# Nanobody mutants against a carboxymuconolactone decarboxylase-like protein

The target is a carboxymuconolactone decarboxylase-like domain-containing protein.

Target sequence: MYKQIDIDNLQHISPKIYELSKSVLFDDIWQREGLDIKTRCFSTMSVLIAQGRYSQLEWHIKNALKEGIQKEQIQELLIHLVFYVGLPNVISALENISEEI

Starting nanobody: QVQLVESGGGVVQPGRSLRLSCAASGFTLVYRVMGWYRQAPGKQRELVASIRGFFGDTNYADSVKGRFTISRDNSKNTMYLQMNSLKPEDTAVYYCATRTKRSKTDRWIYHWGQGTQVTVSS

Folding the sequences together gives this model.
């Protein structure tokens, strides 16, 4: 049976990937001052939309809102991306996240 | 602008409890490793407890394990330190802190609050 993997399950399924996510991605890269955290949020959301990774997108949208990114800004991001990732990709993202924005 | 403001310090008798608060502004706790540190007179500043923003896992100094609990409320952007069974050796200025990495040097920079005094005396 195919199961959705979240961060808590990742520790059990692959301890090494979990540790890399924790210690390198979030505790190091996301803490670097050279790019502010809201810009990192928008950049990450854009890539996940482009790749069609909507379950990971949902998690990052929830955290972006906690960072103070407004729902209206996420809506504007989707409008902007129509011409860079294609309208069908944007519509698919909306189908998965519309209740959150 | 990263800002950290501690509160909740005071003078208490041994065996009593205090709850410290650290209100964060200019960033959110979701992505940050946050910590409580303390500095007693004539001593070096030491880590008391830490909590990871994404993963929520905690770490404690041996001297406070079982007595202190670090927590956070992301909706209030506030970190807490519940200090139970206080002892005279817990007397110190308590600081909350977070760290960022300076991209040019690959070095950690710590951001500190102003501190709150905790005094445990009979």
């Amino acid at each position: 049976m195919y199961k959705q993997i979240d961060i808590d399950n990742l520790q059990h399924i692959s301890p090494k990937i979990y540790e890399l996510s924790k210690s390198v991605l979030f505790d190091d890269i996301w803490q670097r001052e050279g790019l502010d955290i809201k810009t990192r949020c928008f950049s990450t959301m854009s890539v996940l939309i482009a790749q069609g990774r909507y379950s990971q997108l949902e998690w990052h949208i929830k955290n972006a809102l906690k960072e103070g990114i407004q729902k209206e800004q996420i809506q504007e991001l989707l409008i902007h991306l129509v011409f860079y990732v294609g309208l069908p990709n944007v519509i698919s993202a909306l189908e998965n996240i519309s209740e959150e924005i | 602008q990263v800002q950290l403001v501690e509160s909740g310090g005071g003078v208490v008798q041994p065996g009593r409890s205090l709850r410290l608060s650290c209100a964060a502004s200019g960033f959110t706790l979701v992505y940050r490793v946050m910590g409580w540190y303390r500095q007693a007179p004539g001593k070096q500043r030491e880590l008391v407890a830490s909590i990871r923003g994404f993963f929520g896992d905690t770490n404690y100094a041996d001297s406070v394990k079982g007595r202190f609990t670090i927590s956070r409320d992301n909706s209030k952007n506030t970190m807490y330190l519940q200090m139970n069974s206080l002892k005279p050796e817990d007397t110190a200025v308590y600081y909350c802190a977070t760290r960022t990495k300076r991209s040019k040097t690959d070095r950690w920079i710590y951001h500190w609050g102003q501190g709150t005094q905790v005094t445990v005396s009979s």

All structures and binding outcomes here are computed, and none comes from an experiment.

## The three binding loops

What does T100Y do in the nanobody's CDR3, with residues numbered sequentially along each chain? It is predicted to diminish binding, so the starting design remains the baseline. Binder Thr100 hydrogen-bonds to target Glu33 and rests against it, whereas the tyrosine mutant cannot be placed reliably. The ring may be too bulky for this spot, though there are no dependable new contacts to confirm that.

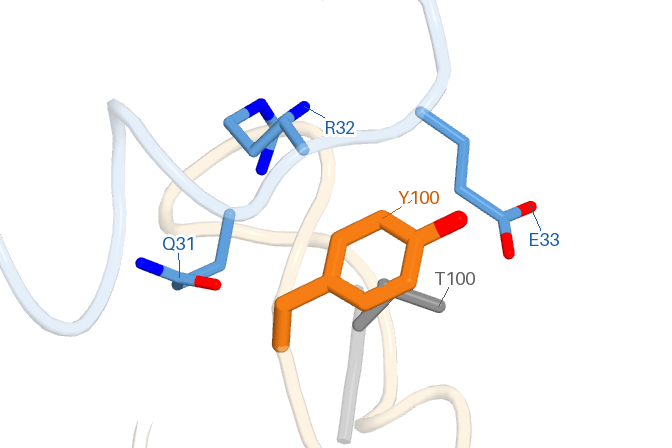
T100Y is laid onto the earlier design's pose near target Gln31, Arg32 and Glu33, with the old side chain gray, the new one orange and target residues blue. In every panel, a dashed line is a polar contact in that particular model; only those that persist from model to model count as bonds in the text.

How do R32S, V33H, F54Y and S103K fare together? This mutant is a far poorer predicted binder and is set aside. In the baseline, binder Arg32 hydrogen-bonds to target Gln31, Val33 grazes target Asp27, Phe54 lies against target Phe26 and Trp59, and Ser103 hydrogen-bonds to the backbone of target Gly34. The mutant's binding geometry is uncertain, and no single change can be blamed.

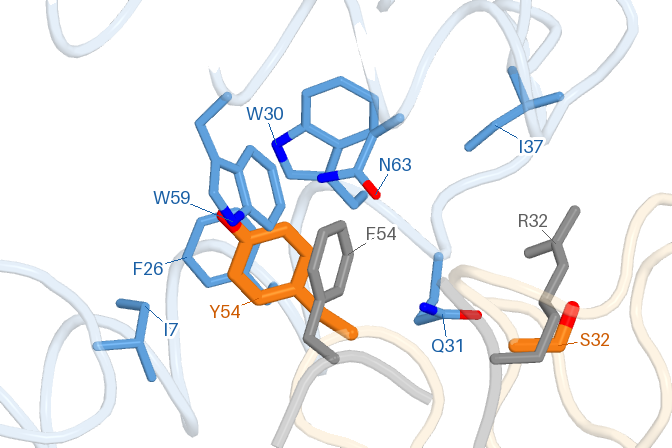
F54Y and R32S are shown with target Ile7, Phe26, Trp30, Gln31, Ile37, Trp59 and Asn63.

## CDR2 and the aromatic patch

What happens with F55P? Predicted binding is about the same, and the baseline keeps phenylalanine. Binder Phe55 covers target Ile7, Tyr18, Ser21, Lys22 and Phe26, and the smaller proline gives up Ser21 and Phe26. Its neighbors may compensate: binder Phe54 now reaches target Ile7 and Ser21, while binder Tyr31 reaches target Phe26.

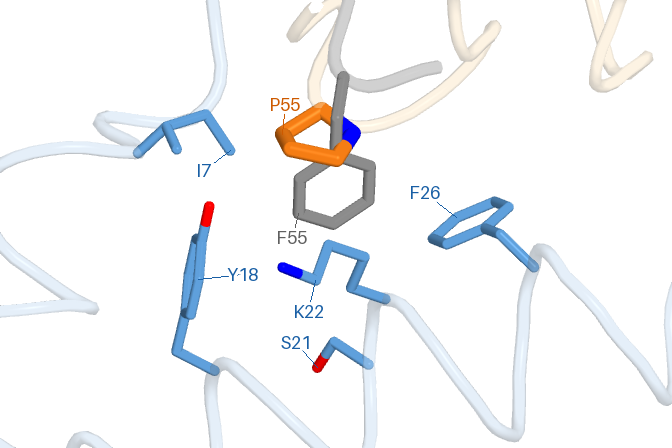
F55P is shown with target Ile7, Tyr18, Ser21, Lys22 and Phe26.

And F54V, next door? It outperforms the baseline in silico and takes its place. Valine keeps the phenylalanine's contacts with target Phe26 and Trp59 and adds Asn63, while binder Tyr31 gains contact with target Phe26. A compact hydrophobic side chain may let the surrounding loops settle more closely against these aromatic rings.

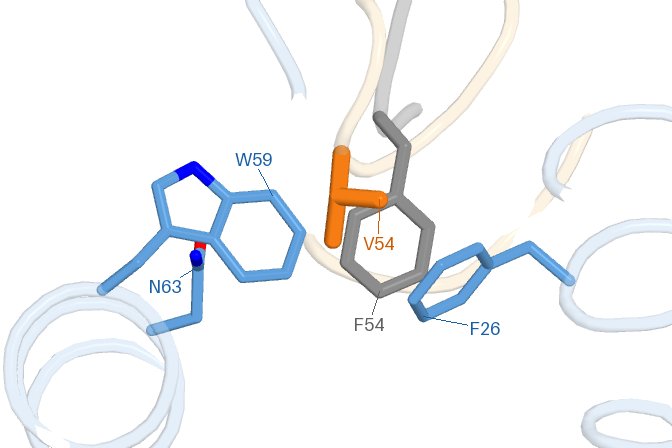
F54V appears beside target Phe26, Trp59 and Asn63.

## CDR1 and the neighboring helices

What is the effect of R32L alone? It is computed to be strongly unfavorable and is not kept. Binder Arg32 hydrogen-bonds to target Gln31 and, in this baseline, leans on target Ile37. With leucine, no trustworthy arrangement of the complex emerges. A branched, nonpolar side chain may be poorly suited to a place beside the polar amide of glutamine.

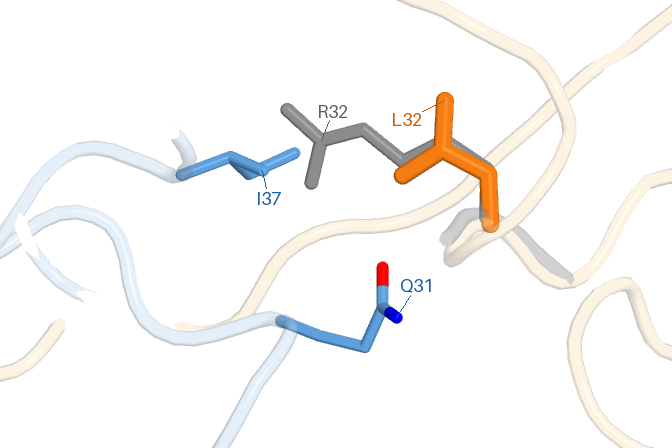
R32L appears beside target Gln31 and Ile37.

How does T28G compare? It is predicted to boost binding and joins the baseline. Binder Thr28 hydrogen-bonds to target Glu67, which glycine only brushes. However, the backbone of binder Val30 now forms a hydrogen bond to that same glutamate. Glycine's small size and flexibility plausibly let the loop present its backbone to the carboxylate.

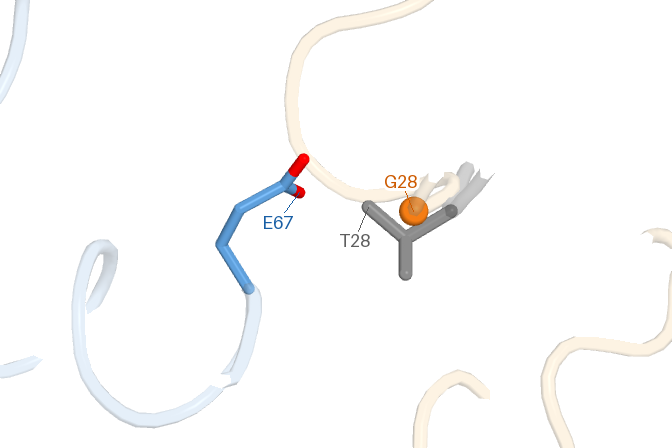
T28G is shown next to target Glu67.

What comes of combining V30H, R52S, V54P and R102S? The mutant is a better predicted binder, and all four changes enter the baseline. Binder His30 keeps valine's contacts with target Asn63, Lys66 and Glu67 and adds a hydrogen bond to Asn63. Binder Ser52 trades arginine's salt bridge with target Asp27 for a hydrogen bond, removing a positive charge from beside target Lys22.

Binder Pro54 sits against target Phe26, Trp59 and Asn63, while binder position 102 stays at the fringe of target Glu33. Elsewhere, binder Phe55 reaches target Trp59 and binder Asp57 engages target Tyr18, though binder Ser103 loses a backbone hydrogen bond with target Arg32. Better polar pairing and less repulsion are plausible reasons, but the credit belongs to the group.

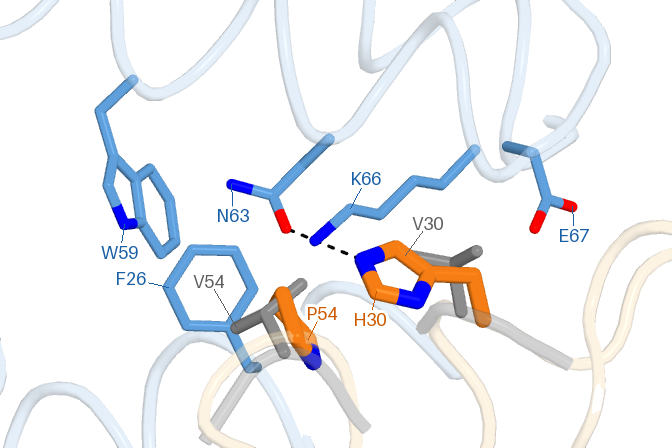
V30H and V54P are shown with target Phe26, Trp59, Asn63, Lys66 and Glu67.

Where do H30Y, R32K, V33I and P54M lead? Together they underperform by a wide margin in silico, so the baseline stands. Binder Tyr30 keeps histidine's hydrogen bonds but stops packing against target Glu67. Binder Lys32 still bonds to target Gln31 but leaves Ile37, and binder Ile33 adds contact with target Gln31. Methionine has the same partners as proline, yet binder Tyr31 loses target Phe26 and binder Phe55 loses target Trp59. The set may loosen the packing as a whole.

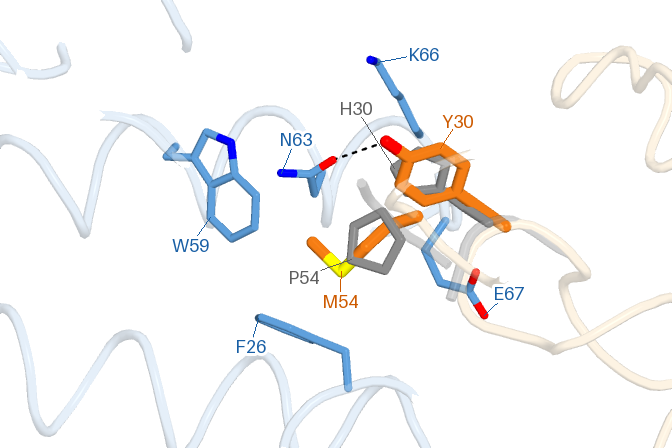
H30Y and P54M are shown with target Phe26, Trp59, Asn63, Lys66 and Glu67.

## Around target Lys22, Asp27 and Asp28

What does S52H do? It leaves predicted binding essentially level, and serine stays. Histidine preserves the hydrogen bond to target Asp27 and also presses against that residue, while binder Asp57 stops packing against target Tyr18. Either polar side chain appears able to serve the aspartate.

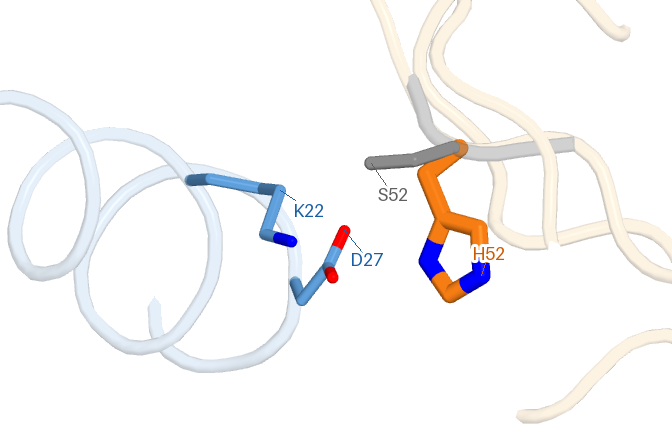
S52H appears beside target Lys22 and Asp27.

How does D57S fare? It is computed to be roughly neutral and is not adopted. Binder Asp57 forms a salt bridge with target Lys22 and a hydrogen bond to target Tyr18, resting against both. Serine retains the hydrogen bond and still touches the lysine. The salt bridge may be worth little, as is common when water competes for the charges.

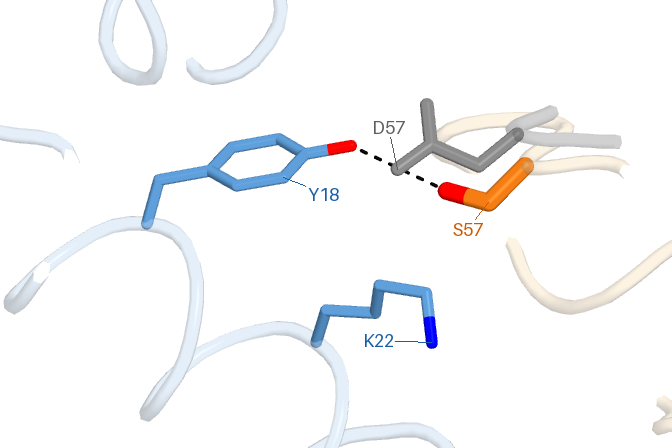
D57S appears beside target Tyr18 and Lys22.

What about K101R in CDR3? The mutant matches the baseline in silico, near enough, so lysine remains. Both side chains form a salt bridge with target Asp28 and lie near the like charge of target Arg32. The backbone-to-backbone hydrogen bonds with target Gln31 and Glu33 also persist. Only the packing against Asp28 goes, which suggests that either positive residue can fill this role.

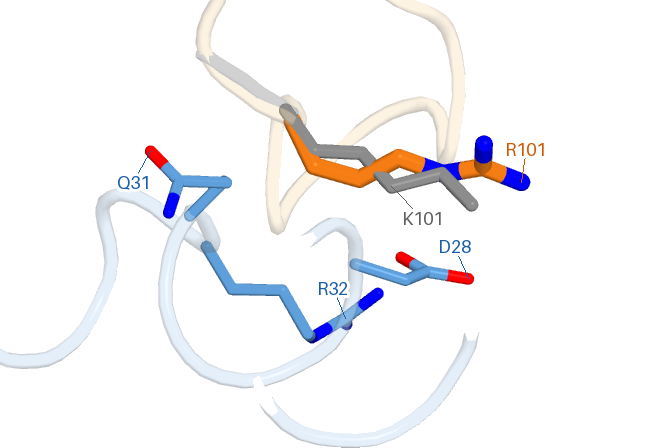
K101R is shown with target Asp28, Gln31 and Arg32.

What follows from V33L? It is expected neither to help nor to hurt appreciably, and valine is retained. Binder Val33 rests on target Asp27, whereas leucine hardly meets it. Contact between a nonpolar side chain and this charged residue probably contributes little.

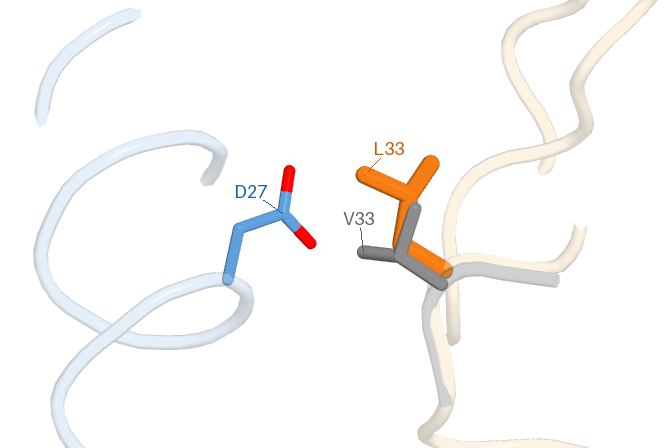
V33L is shown next to target Asp27.

## The surface around target Phe26, Trp30 and Asn63

How does the design respond to Y31L? The change is predicted to diminish binding sharply and is dropped. Binder Tyr31 lies against target Phe26, Trp30, Ile37, Cys41, Asn63 and Glu67. Leucine loses Phe26 and Cys41, although the backbone hydrogen bond to target Gln31 survives and another forms with Glu67. Binder Pro54 also parts from target Asn63. Hydrophobicity alone seems insufficient without the reach and broad face of the tyrosine ring.

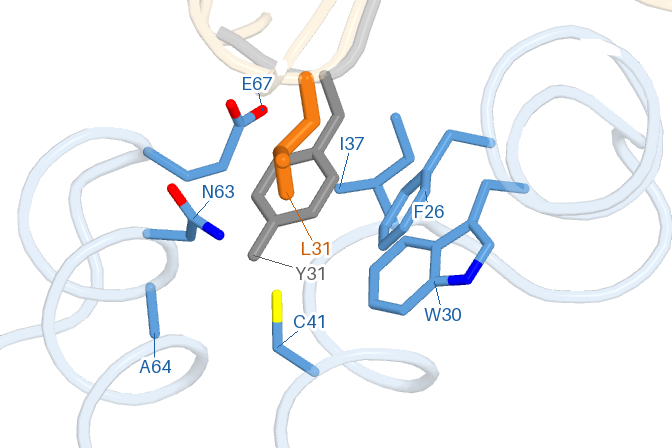
Y31L is shown among target Phe26, Trp30, Ile37, Cys41, Asn63, Ala64 and Glu67.

What do R32K, V33I, S52R and P54M do as a set? They make a much poorer predicted binder, and none is carried forward. Binder Lys32 only skims target Gln31, lacking arginine's hydrogen bond, while binder Ile33 adds contact there. Binder Arg52 restores the salt bridge with target Asp27 along with the like charge near Lys22. Binder Met54 keeps proline's partners, but binder Tyr31 loses target Phe26, and binder Phe55 loses target Ser21 and Trp59. Disturbed aromatic packing may contribute, although the changes cannot be separated here.

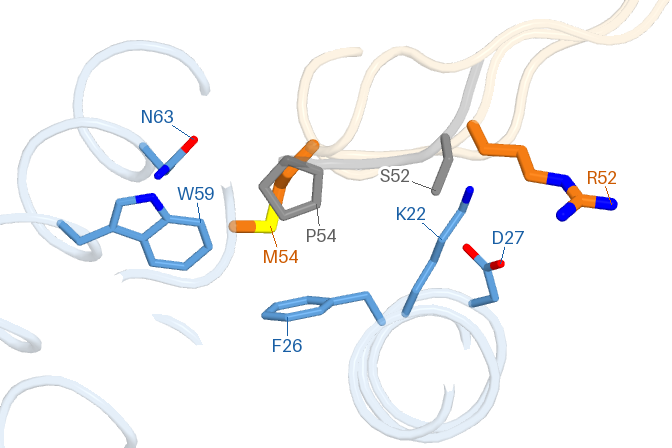
P54M and S52R are shown with target Lys22, Phe26, Asp27, Trp59 and Asn63.

What is the result of Y31D? It is computed to be highly unfavorable, so tyrosine stays. In place of the ring's extensive packing, aspartate makes only glancing contact with target Gln31 and Asn63. Binder His30 loses its backbone bond to target Glu67, and binder Arg32 leaves target Gln31 for a salt bridge with Glu67. A short, charged side chain probably leaves this largely hydrophobic site unfilled and unsettles the loop.

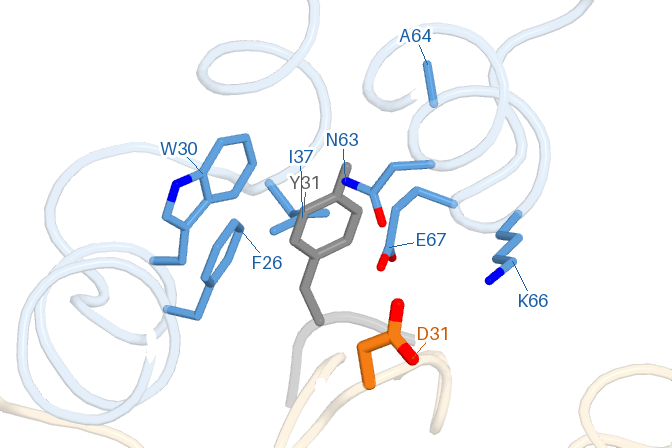
Y31D is shown among target Phe26, Trp30, Ile37, Asn63, Ala64, Lys66 and Glu67.

How does L29K compare? It underperforms in silico, and the baseline keeps leucine. Binder Leu29 scarcely reaches target Glu67, whereas in the mutant both Lys29 and Tyr31 make backbone hydrogen bonds to it. Farther away, packing is lost between binder Asp57 and target Tyr18, and between binder Trp108 and target Asp28. These mixed shifts do not clearly explain the result.

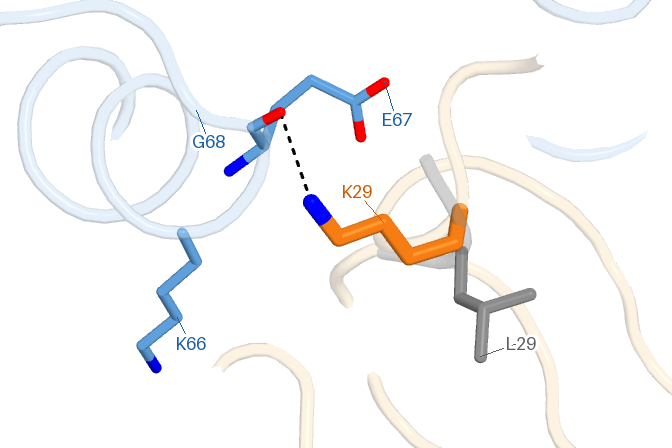
L29K appears beside target Lys66, Glu67 and Gly68.

What does P54M do on its own? It is expected to hurt binding, and proline stays. Both residues touch target Phe26, Trp59 and Asn63, so the differences lie nearby. Binder Tyr31 loses target Phe26, binder Arg32 loses its bond to target Gln31, and binder Asp57 no longer packs against target Tyr18, although binder Gly53 gains a backbone bond to target Asp27. As valine's advantage over phenylalanine also suggests, a long side chain here may displace its neighbors.

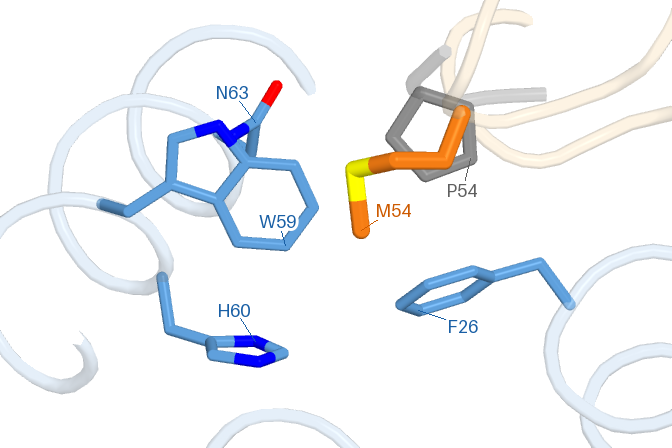
P54M is shown with target Phe26, Trp59, His60 and Asn63.

## Around target Gln31 and Glu33

What happens with H111N? Predicted binding hardly moves, and the baseline is unchanged. Binder His111 just brushes target Glu33, and asparagine has no lasting target contact, as befits a peripheral position. Binder Val33 gains contact with target Gln31, while binder Arg32 loses its hydrogen bond there and binder Thr100 stops packing against target Glu33, with no evident net cost.

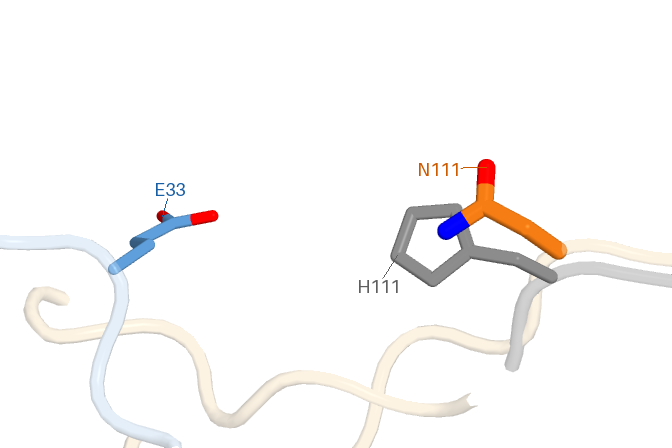
H111N is shown next to target Glu33.

How does R32G fare? It is computed to be unfavorable, so arginine is kept. Glycine gives up the hydrogen bond to target Gln31 and the contact with Ile37. Binder Trp108 also loses target Gln31, and binder Asp57 its salt bridge with target Lys22, despite new contacts from binder Tyr31 and Val33. Since H111N loses the same hydrogen bond without a predicted penalty, arginine's value probably includes its packing and its support of neighboring residues.

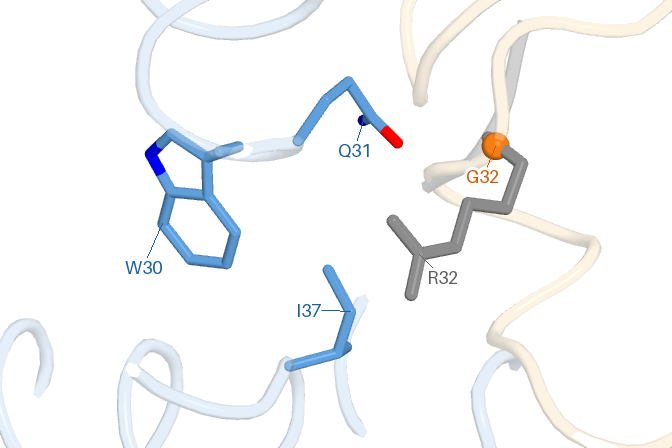
R32G appears beside target Trp30, Gln31 and Ile37.

## The whole interface

The best design of the series carries T28G, V30H, R52S, F54P and R102S, with position 54 passing through valine on the way. It is a far better predicted binder than the start, and its interface is modelled with confidence.

Its sequence is: QVQLVESGGGVVQPGRSLRLSCAASGFGLHYRVMGWYRQAPGKQRELVASISGPFGDTNYADSVKGRFTISRDNSKNTMYLQMNSLKPEDTAVYYCATRTKSSKTDRWIYHWGQGTQVTVSS

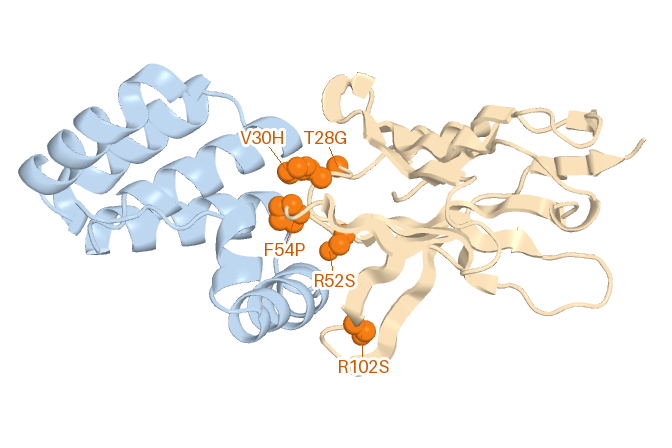
The final complex shows the target in pale blue and the binder in pale orange, with side chains that differ from the start as orange spheres.

The predictions favor an interface built around binder Tyr31, whose ring spans the surface formed by target Phe26, Trp30, Ile37 and Cys41. Beside it they favor arginine at binder position 32, with a polar tip for target Gln31 and a long stem for Ile37. Binder position 54 does best with a compact, nonpolar residue against target Phe26 and Trp59, and glycine is preferred to threonine at position 28, near target Glu67. Binder His30, Ser52, Pro54 and Ser102 improve predicted binding as a group.

There is more freedom elsewhere in the binder. The models accept serine or histidine at 52 to bond with target Asp27, aspartate or serine at 57 to bond with target Tyr18, and lysine or arginine at 101 to pair with target Asp28.

The predictions argue most strongly against leucine or aspartate at binder position 31 and leucine at 32. They also disfavor glycine at 32, methionine at 54, lysine at 29 and tyrosine at 100.